Editing a nanobody against a bacterial dihydrolipoamide acyltransferase

The target was a bacterial dihydrolipoamide acyltransferase, possibly just one domain of the enzyme. The binding site lay along a strand that ran through a loop into a helix, with a neighbouring loop and strand completing the surface. The binder was a nanobody of 112 residues.

Target sequence: MNIAIKEGEELELTVRVKATDTARIYGSGLLDVYSTPAMVAFMEKTSMQLVQPYLEKGHGTVGISLDIKHMKAVPVGEEIRCTSRLSSKEDKRLTFEVKVFHNTDLVGEGKHSRYIIEEKSFLSKIMK

Starting nanobody: EVQLVESGGGLVQAGGSLRLSCVASGITIENHDIAWYRQPPGNERDWVATIELGRPFYADSVKGRFTVSRDNAKNTLYLQMNSLEPEDTATYYCWDDNSQIWGQGTLVTVSS

Computed backbone of the complex, before any changes:
């Protein structure tokens, strides 16, 4: 499948850190600060939303890898931004550069890969 | 359209109590993550309290003094504020995370 999105396309999303996004609530730590799992979910959401409008009907993407660093704690209620930039596409494999910011501070960054799938076919292989 | 309308603000003496209301329309409050924020004069909006997934959460500065609750039948979020201090003076806003909408705010002034 040849999709119309070009390398270098970028999306930025802005959210506020939810009370349920903390390490304590996720069970990934003991502190009431923005968790690494929640940051990863935000990176995936931004990447998925970047590419979804360019896909044919009935298609989506699934995450296949993440290689990230989480460098700064952020309190509940603070505004954070995620940028995702398509850095490569090879057949059905898409690779994104992802970053999360709090104001001017880099909170986390890395690379994320997603695979283009046809939804009905993908689900039928899993939900026998 | 989604709308959030706050009420219940006013002037109160330190140590006093107030209850704020946020009436929602255009959404079903039970299905949304809705929060209270406050903006002290000349400052940024700070998170105060939230109901998320049916559970209340509080900023450290208000724990034990403020209680967030909701009445799903009235589509209304409440903030019960007890033991008020002058530093609680602010405009209080309701925020719906799902729709990204603020209410208009209600002013709370706590006098010493």
């Amino acid at each position: 499948m040849n999709i119309a999105i070009k390398e270098g396309e970028e999306l930025e999303l802005t959210v506020r850190v939810k009370a349920t996004d903390t390490a304590r609530i996720y069970g990934s730590g003991l502190l009431d600060v923005y968790s690494t799992p929640a940051m990863v979910a935000f990176m995936e959401k931004t990447s998925m939303q970047l590419v979804q409008p360019y896909l044919e009907k009935g298609h989506g993407t699934v995450g296949i890898s993440l290689d990230i660093k989480h460098m700064k704690a952020v309190p509940v209620g603070e505004e954070i931004r995620c940028t995702s930039r398509l850095s490569s596409k090879e057949d059905k494999r898409l690779t994104f550069e992802v970053k999360v910011f709090h104001n001017t501070d880099l909170v986390g960054e890395g690379k994320h890969s997603r695979y283009i799938i046809e939804e009905k076919s993908f689900l039928s292989k899993i939900m026998k | 359209e989604v709308q959030l309308v706050e009420s219940g603000g006013g002037l109160v003496q330190a140590g006093g109590s107030l209850r704020l209301s946020c009436v929602a329309s255009g959404i079903t409050i039970e299905n949304h993550d809705i929060a209270w924020y406050r903006q002290p004069p000349g400052n940024e909006r700070d998170w105060v309290a939230t109901i998320e997934l049916g559970r209340p959460f509080y900023a450290d500065s208000v724990k034990g003094r403020f209680t967030v609750s909701r009445d799903n039948a009235k589509n209304t979020l409440y903030l019960q504020m007890n033991s008020l201090e002058p530093e609680d003076t602010a405009t209080y806003y309701c925020w719906d995370d799902n729709s990204q909408i603020w209410g208009q705010g209600t002013l709370v002034t706590v006098s010493s």

Every structure and outcome here was computed, with nothing measured in a lab. Residues are numbered sequentially along each chain, not by an antibody scheme.

On the target, the strand carried Thr14, Val15, Arg16 and Val17, the loop held Lys18, and Ala19, Thr20 and Ile25 were helical. Val76 and Gly77 lay alongside. In the starting model, the binder's Asp33 and Asp97 formed salt bridges with Lys18, while its Tyr37, Trp95 and Trp102 packed against Arg16. Its CDR2 loop met the helical part, and its framework Trp47 rested on Val76 and Gly77. Each step edited the best design so far, called the template, and was compared with it.

Step 1. With L53A/N98A included, the binder was predicted to outbind the template. The binder's Leu53, in CDR2, had packed against target Thr20, and the shorter alanine gave up that contact. Position 98, in CDR3, had no lasting contact as either asparagine or alanine. The leucine was evidently dispensable, but the contacts did not explain the gain, and neither edit was tested alone. Both were carried forward.

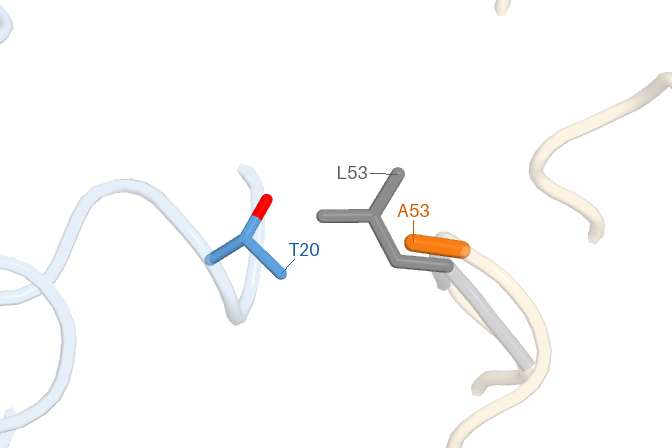
L53A beside target Thr20, with the old side chain in gray, the new one in orange and target residues in blue. The close-ups each come from a single predicted structure, whose polar contacts are dashed; the discussion ignores those that don't recur across predictions.

Step 2. Let's talk about E52L/F57M. The pair badly hurt predicted binding, and the model could no longer place the binder with confidence. In CDR2, Glu52 had packed against target Lys18, Ala19 and Thr20, hydrogen bonding to the backbone of the last two and to the Thr20 side chain. Phe57 had covered target Ala19, Thr20 and Ile25. Leucine's side chain cannot make hydrogen bonds, and methionine replaces a flat ring with a flexible chain. Either could have done the damage, and the template stayed as it was.

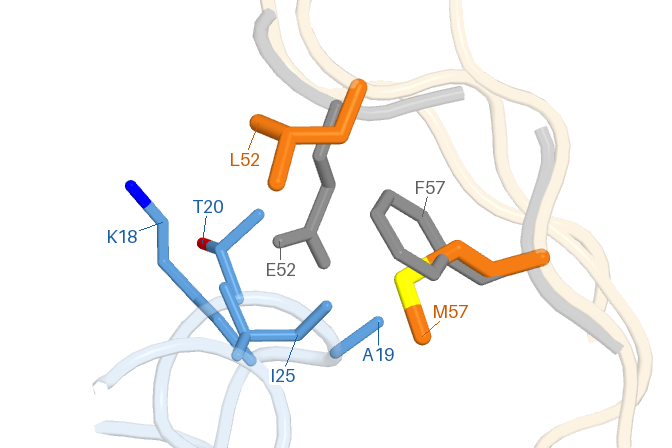
E52L/F57M laid onto the template's pose, with target Lys18, Ala19, Thr20 and Ile25.

Step 3. Modeling suggested that, upon R55I, the binder lost much of its affinity for the target. Arg55, in CDR2, had only grazed target Ile25, yet the isoleucine variant had no reliable pose. So faint a contact could not account for the loss. The branched side chain may have disturbed the loop between the binder's Glu52 and Phe57. Arginine stayed.

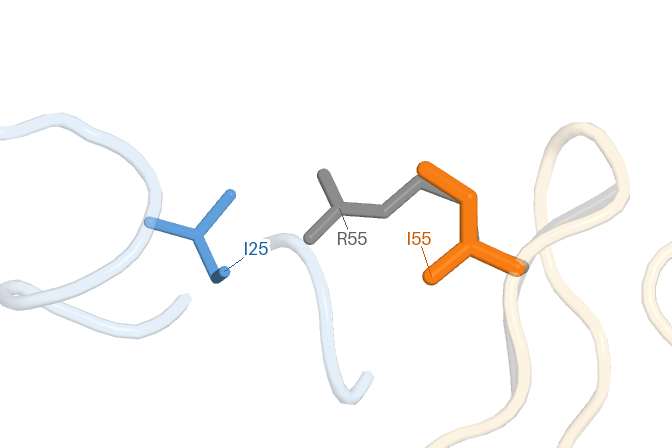
R55I laid onto the template's pose, near target Ile25.

Step 4. Next came T50I, and predicted affinity worsened sharply. The binder's Thr50, at the start of CDR2, had made no persistent contact with the target, and with isoleucine no convincing complex emerged. The position lay near target Ala19, so a larger side chain without a hydroxyl may have crowded the interface, though no contact showed this. The edit was dropped.

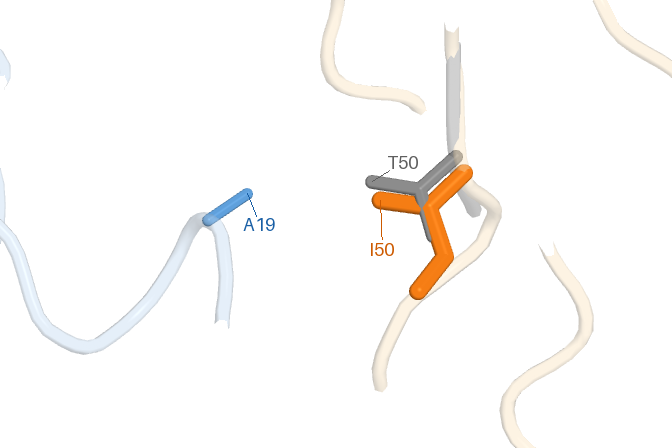
T50I near target Ala19.

Step 5. Swapping in D33E left a binder predicted to be weaker. At this CDR1 position, glutamate packed against target Lys18 and formed a salt bridge with it, just as aspartate had. Elsewhere, however, the binder's Asp97 stopped packing on that lysine. Like charges also drew close, with binder Asp46 near target Glu78 and binder Asp60 near target Asp32. The extra methylene seemed to preserve the salt bridge at the expense of the surrounding fit, so Asp33 was retained.

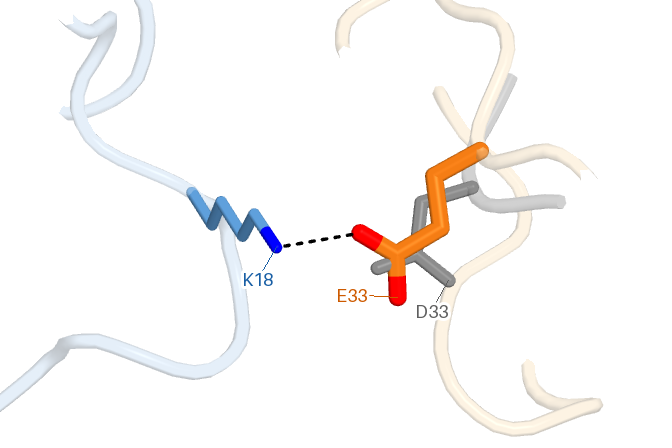
D33E beside target Lys18.

Step 6. With D33E/F57L included, the binder was expected to fall far short of the template. No dependable pose remained to show what became of Asp33's salt bridge to target Lys18, or of Phe57's packing on target Ala19, Thr20 and Ile25. D33E alone had cost less, which suggested that trading the ring for leucine added to the harm, at least in this combination. Neither edit was kept.

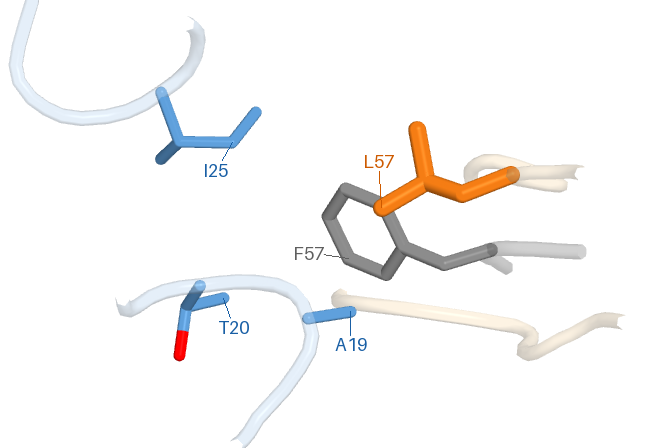
F57L with target Ala19, Thr20 and Ile25.

Step 7. Now consider T50S, which helped predicted binding. Where the binder's threonine had no regular contact, serine brushed target Ala19. Meanwhile the binder's Tyr37 lost its hydrogen bond to the backbone of target Gly77, so the contacts offered no clear reason for the gain. Serine keeps the hydroxyl and sheds a methyl group, and alongside the isoleucine result this suggested that a small residue fitted best here. Ser50 joined the template.

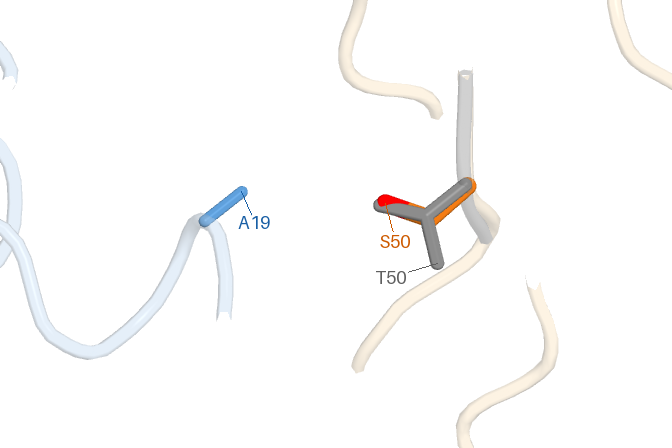
T50S near target Ala19.

Step 8. According to the model, F57Y/D97I cost the binder a great deal of affinity. The variant could not be positioned reliably on the target. Tyrosine added a hydroxyl to the ring that had lain against target Ala19, Thr20 and Ile25. In CDR3, isoleucine removed Asp97's salt bridge with target Lys18 and put a purely hydrocarbon side chain in charged surroundings. Their effects could not be separated, and both were discarded.

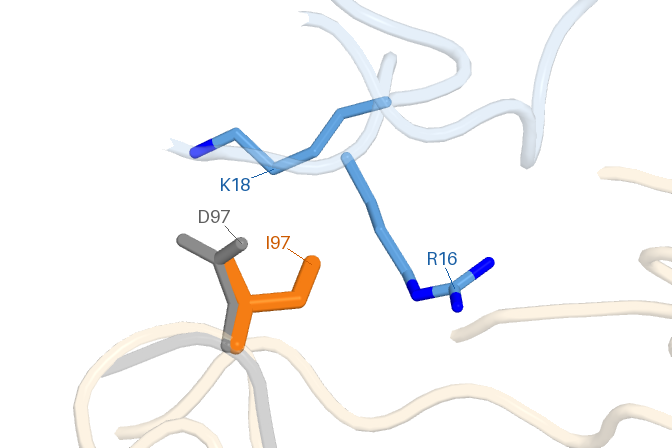
D97I laid onto the template's pose, with target Arg16 and Lys18.

Step 9. The edits were S50T/Q100R, and predicted affinity declined. Gln100, in CDR3, had only skimmed target Thr14 and Val15, whereas arginine hydrogen bonded to the Thr14 backbone and formed a salt bridge with target Glu79. The binder's Tyr37 also recovered its bond to target Gly77, and the restored threonine touched target Ala19 as lightly as serine had. More polar contacts thus did not guarantee a better result. Undoing T50S probably contributed, which left the value of arginine itself uncertain. The template was unchanged.

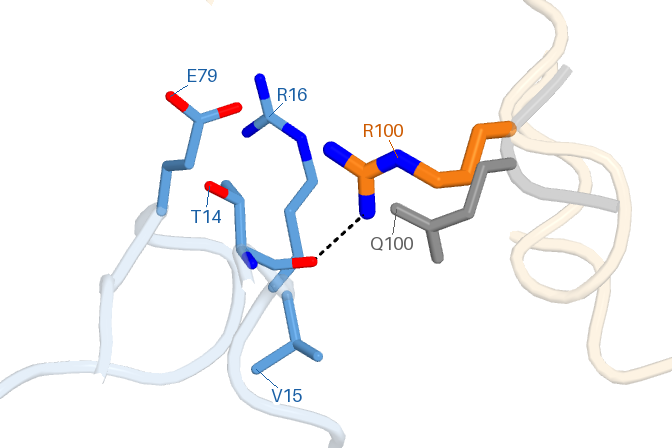
Q100R with target Thr14, Val15, Arg16 and Glu79.

Step 10. Putting in E52D/F57L made for a much weaker binder in the prediction, with no trustworthy pose. Aspartate kept the charge of the binder's Glu52 but was a methylene shorter, perhaps too short to reach the hydrogen bonding groups of target Ala19 and Thr20. Leucine again replaced the ring beside those residues and target Ile25. Since F57L had also featured in an earlier large loss, the blame could not be pinned on aspartate. Both edits were set aside.

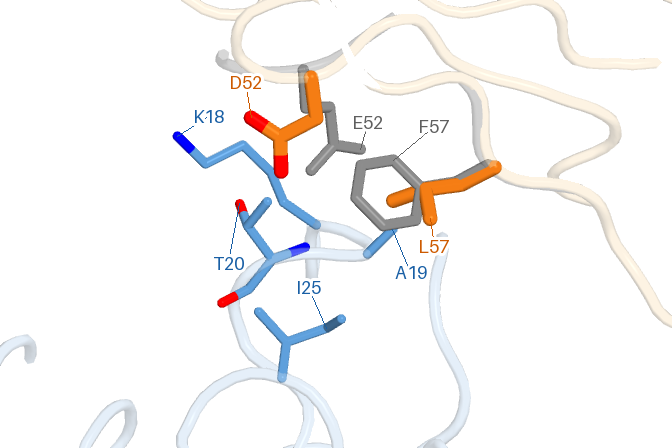
E52D/F57L laid onto the template's pose, with target Lys18, Ala19, Thr20 and Ile25.

Step 11. As long as D33Q was present, the binder was predicted to trail the template by a wide margin. Glutamine is about the size of glutamate but neutral, so it could not reproduce Asp33's salt bridge with target Lys18. Glutamate had at least held a defined pose, while glutamine did not. The comparison suggested that negative charge mattered most at this position, and length second. Asp33 stayed.

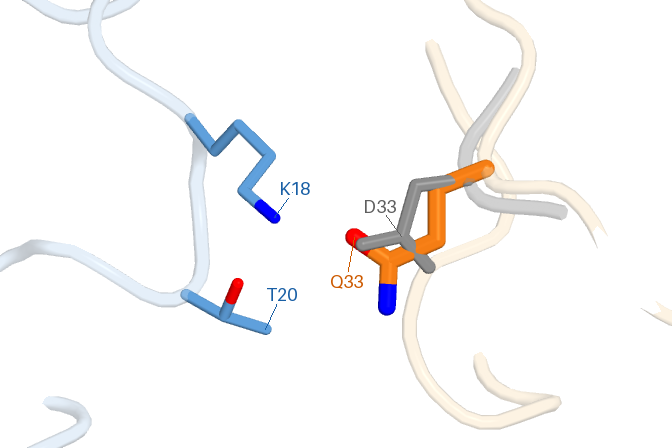
D33Q laid onto the template's pose, with target Lys18 and Thr20.

Step 12. Then there was D97H, which improved predicted binding. The binder's aspartate had packed on target Lys18 and paired with its charge. Histidine gave up the salt bridge but packed against both Arg16 and Lys18. The binder's Tyr37 regained its hydrogen bond to the target's Gly77 backbone, and its Gln100 gained one to the Thr14 backbone. A flat, polar ring plausibly suited the space between these long side chains, while Asp33 still supplied a countercharge for the lysine. His97 entered the template.

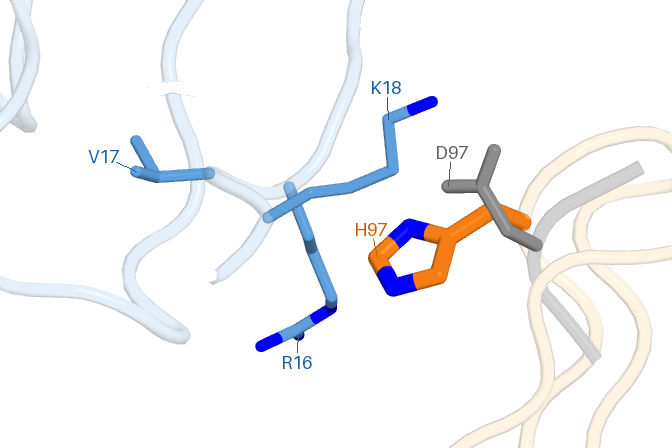
D97H with target Arg16, Val17 and Lys18.

Step 13. The modeling indicated that, with F57G, the binder lost affinity. Removing the side chain erased this position's packing on target Ala19, Thr20 and Ile25, and nothing replaced it. Tested alone, the edit supported the idea that covering this largely nonpolar patch was useful. The loss was smaller than in the earlier paired edits at position 57, so the missing ring was probably not their whole story. Phe57 was retained.

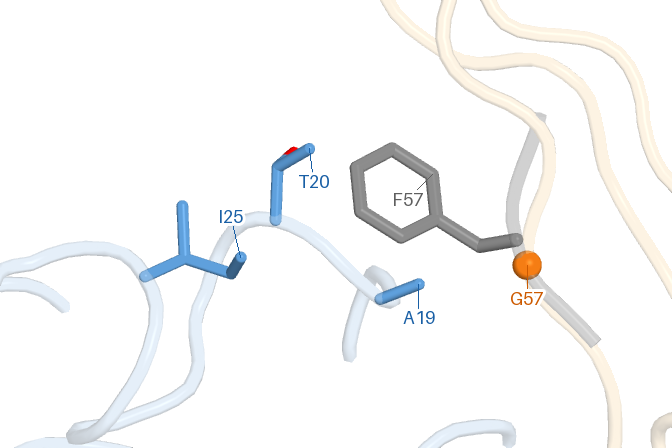
F57G with target Ala19, Thr20 and Ile25.

Step 14. H97Q was tried, and computed affinity worsened. The binder's glutamine still packed on target Lys18 and made a hydrogen bond to the Arg16 backbone, but it lost histidine's packing against Arg16. Binder Asp60 also moved close to the like-charged target Asp32. The ring's broad contact appeared to be worth more than the new bond, and histidine stayed.

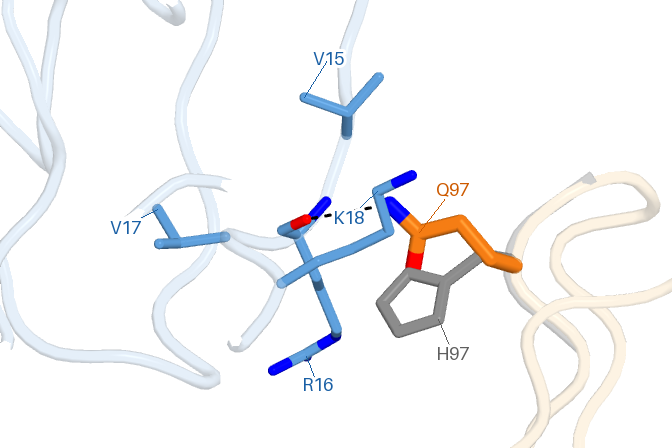
H97Q with target Val15, Arg16, Val17 and Lys18.

Step 15. With I34V/H97D swapped in, the binder ended up weaker in the model. Position 34, in CDR1, made no sustained target contact before or after. Aspartate restored the salt bridge to target Lys18 but gave up the packing on Arg16. The binder's Gln100 lost its bond to target Thr14, and its Asp60 again approached target Asp32. This fitted the earlier preference for histidine, although valine may have contributed. Neither edit was adopted.

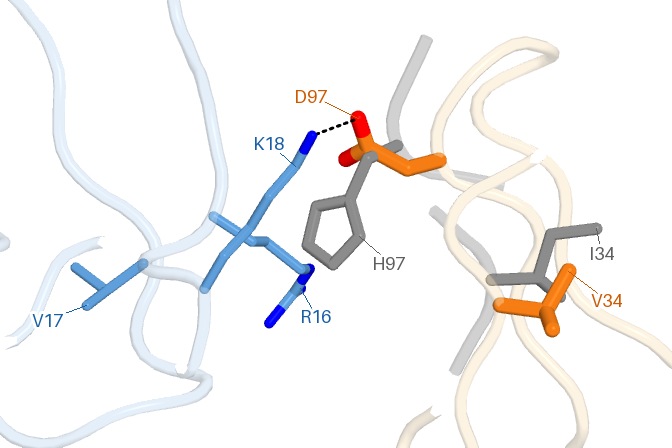
I34V/H97D with target Arg16, Val17 and Lys18.

Step 16. With F57V/Q100S included, the binder was predicted to underperform the template badly. Valine still packed on target Ala19 but no longer reached Thr20 or Ile25. Serine only grazed target Thr14, losing glutamine's hydrogen bond to its backbone. The shorter side chains thus thinned the contacts at both ends of the site, and their shares of the loss were unknown. The template stood.

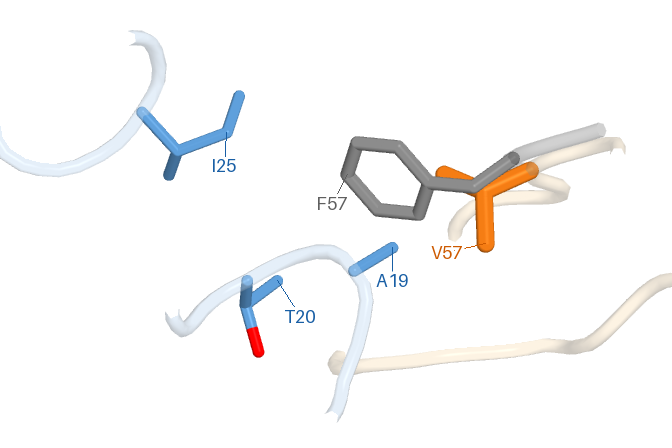
F57V with target Ala19, Thr20 and Ile25.

The best design overall was the one from step 12, carrying T50S/L53A/D97H/N98A. It was predicted to bind far better than the starting nanobody, and its interface was modelled with confidence.

Final nanobody: EVQLVESGGGLVQAGGSLRLSCVASGITIENHDIAWYRQPPGNERDWVASIEAGRPFYADSVKGRFTVSRDNAKNTLYLQMNSLEPEDTATYYCWDHASQIWGQGTLVTVSS

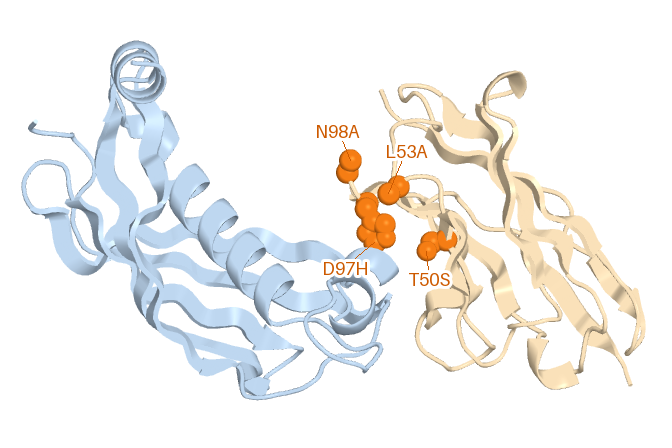
The whole final complex, with the target in pale blue, the binder in pale orange and the side chains that differ from the start as orange spheres.

Around the target's Arg16 and Lys18, the predictions favored a short acid, Asp33, to pair with the lysine, and His97 to pack against both side chains. The binder's Tyr37, Trp95 and Trp102 also lined Arg16, and its Trp47 covered target Ala19, Val76 and Gly77, though none of these aromatic residues was varied.

At the target's helical patch, the favored binder kept Glu52 for hydrogen bonds to Ala19 and Thr20, Phe57 for a broad nonpolar surface reaching Ile25, and a small serine at position 50. At the other end, its Gln100 reached the target's Thr14 backbone. The evidence for Glu52 and Gln100 was less direct, because they were only ever changed in pairs with other positions.

The predictions argued against lengthening or neutralizing Asp33, adding bulk at position 50, stripping the ring from position 57 or 97, and putting isoleucine in place of Arg55. Several weaker variants also brought the binder's Asp60 close to the target's Asp32, a pairing probably best avoided.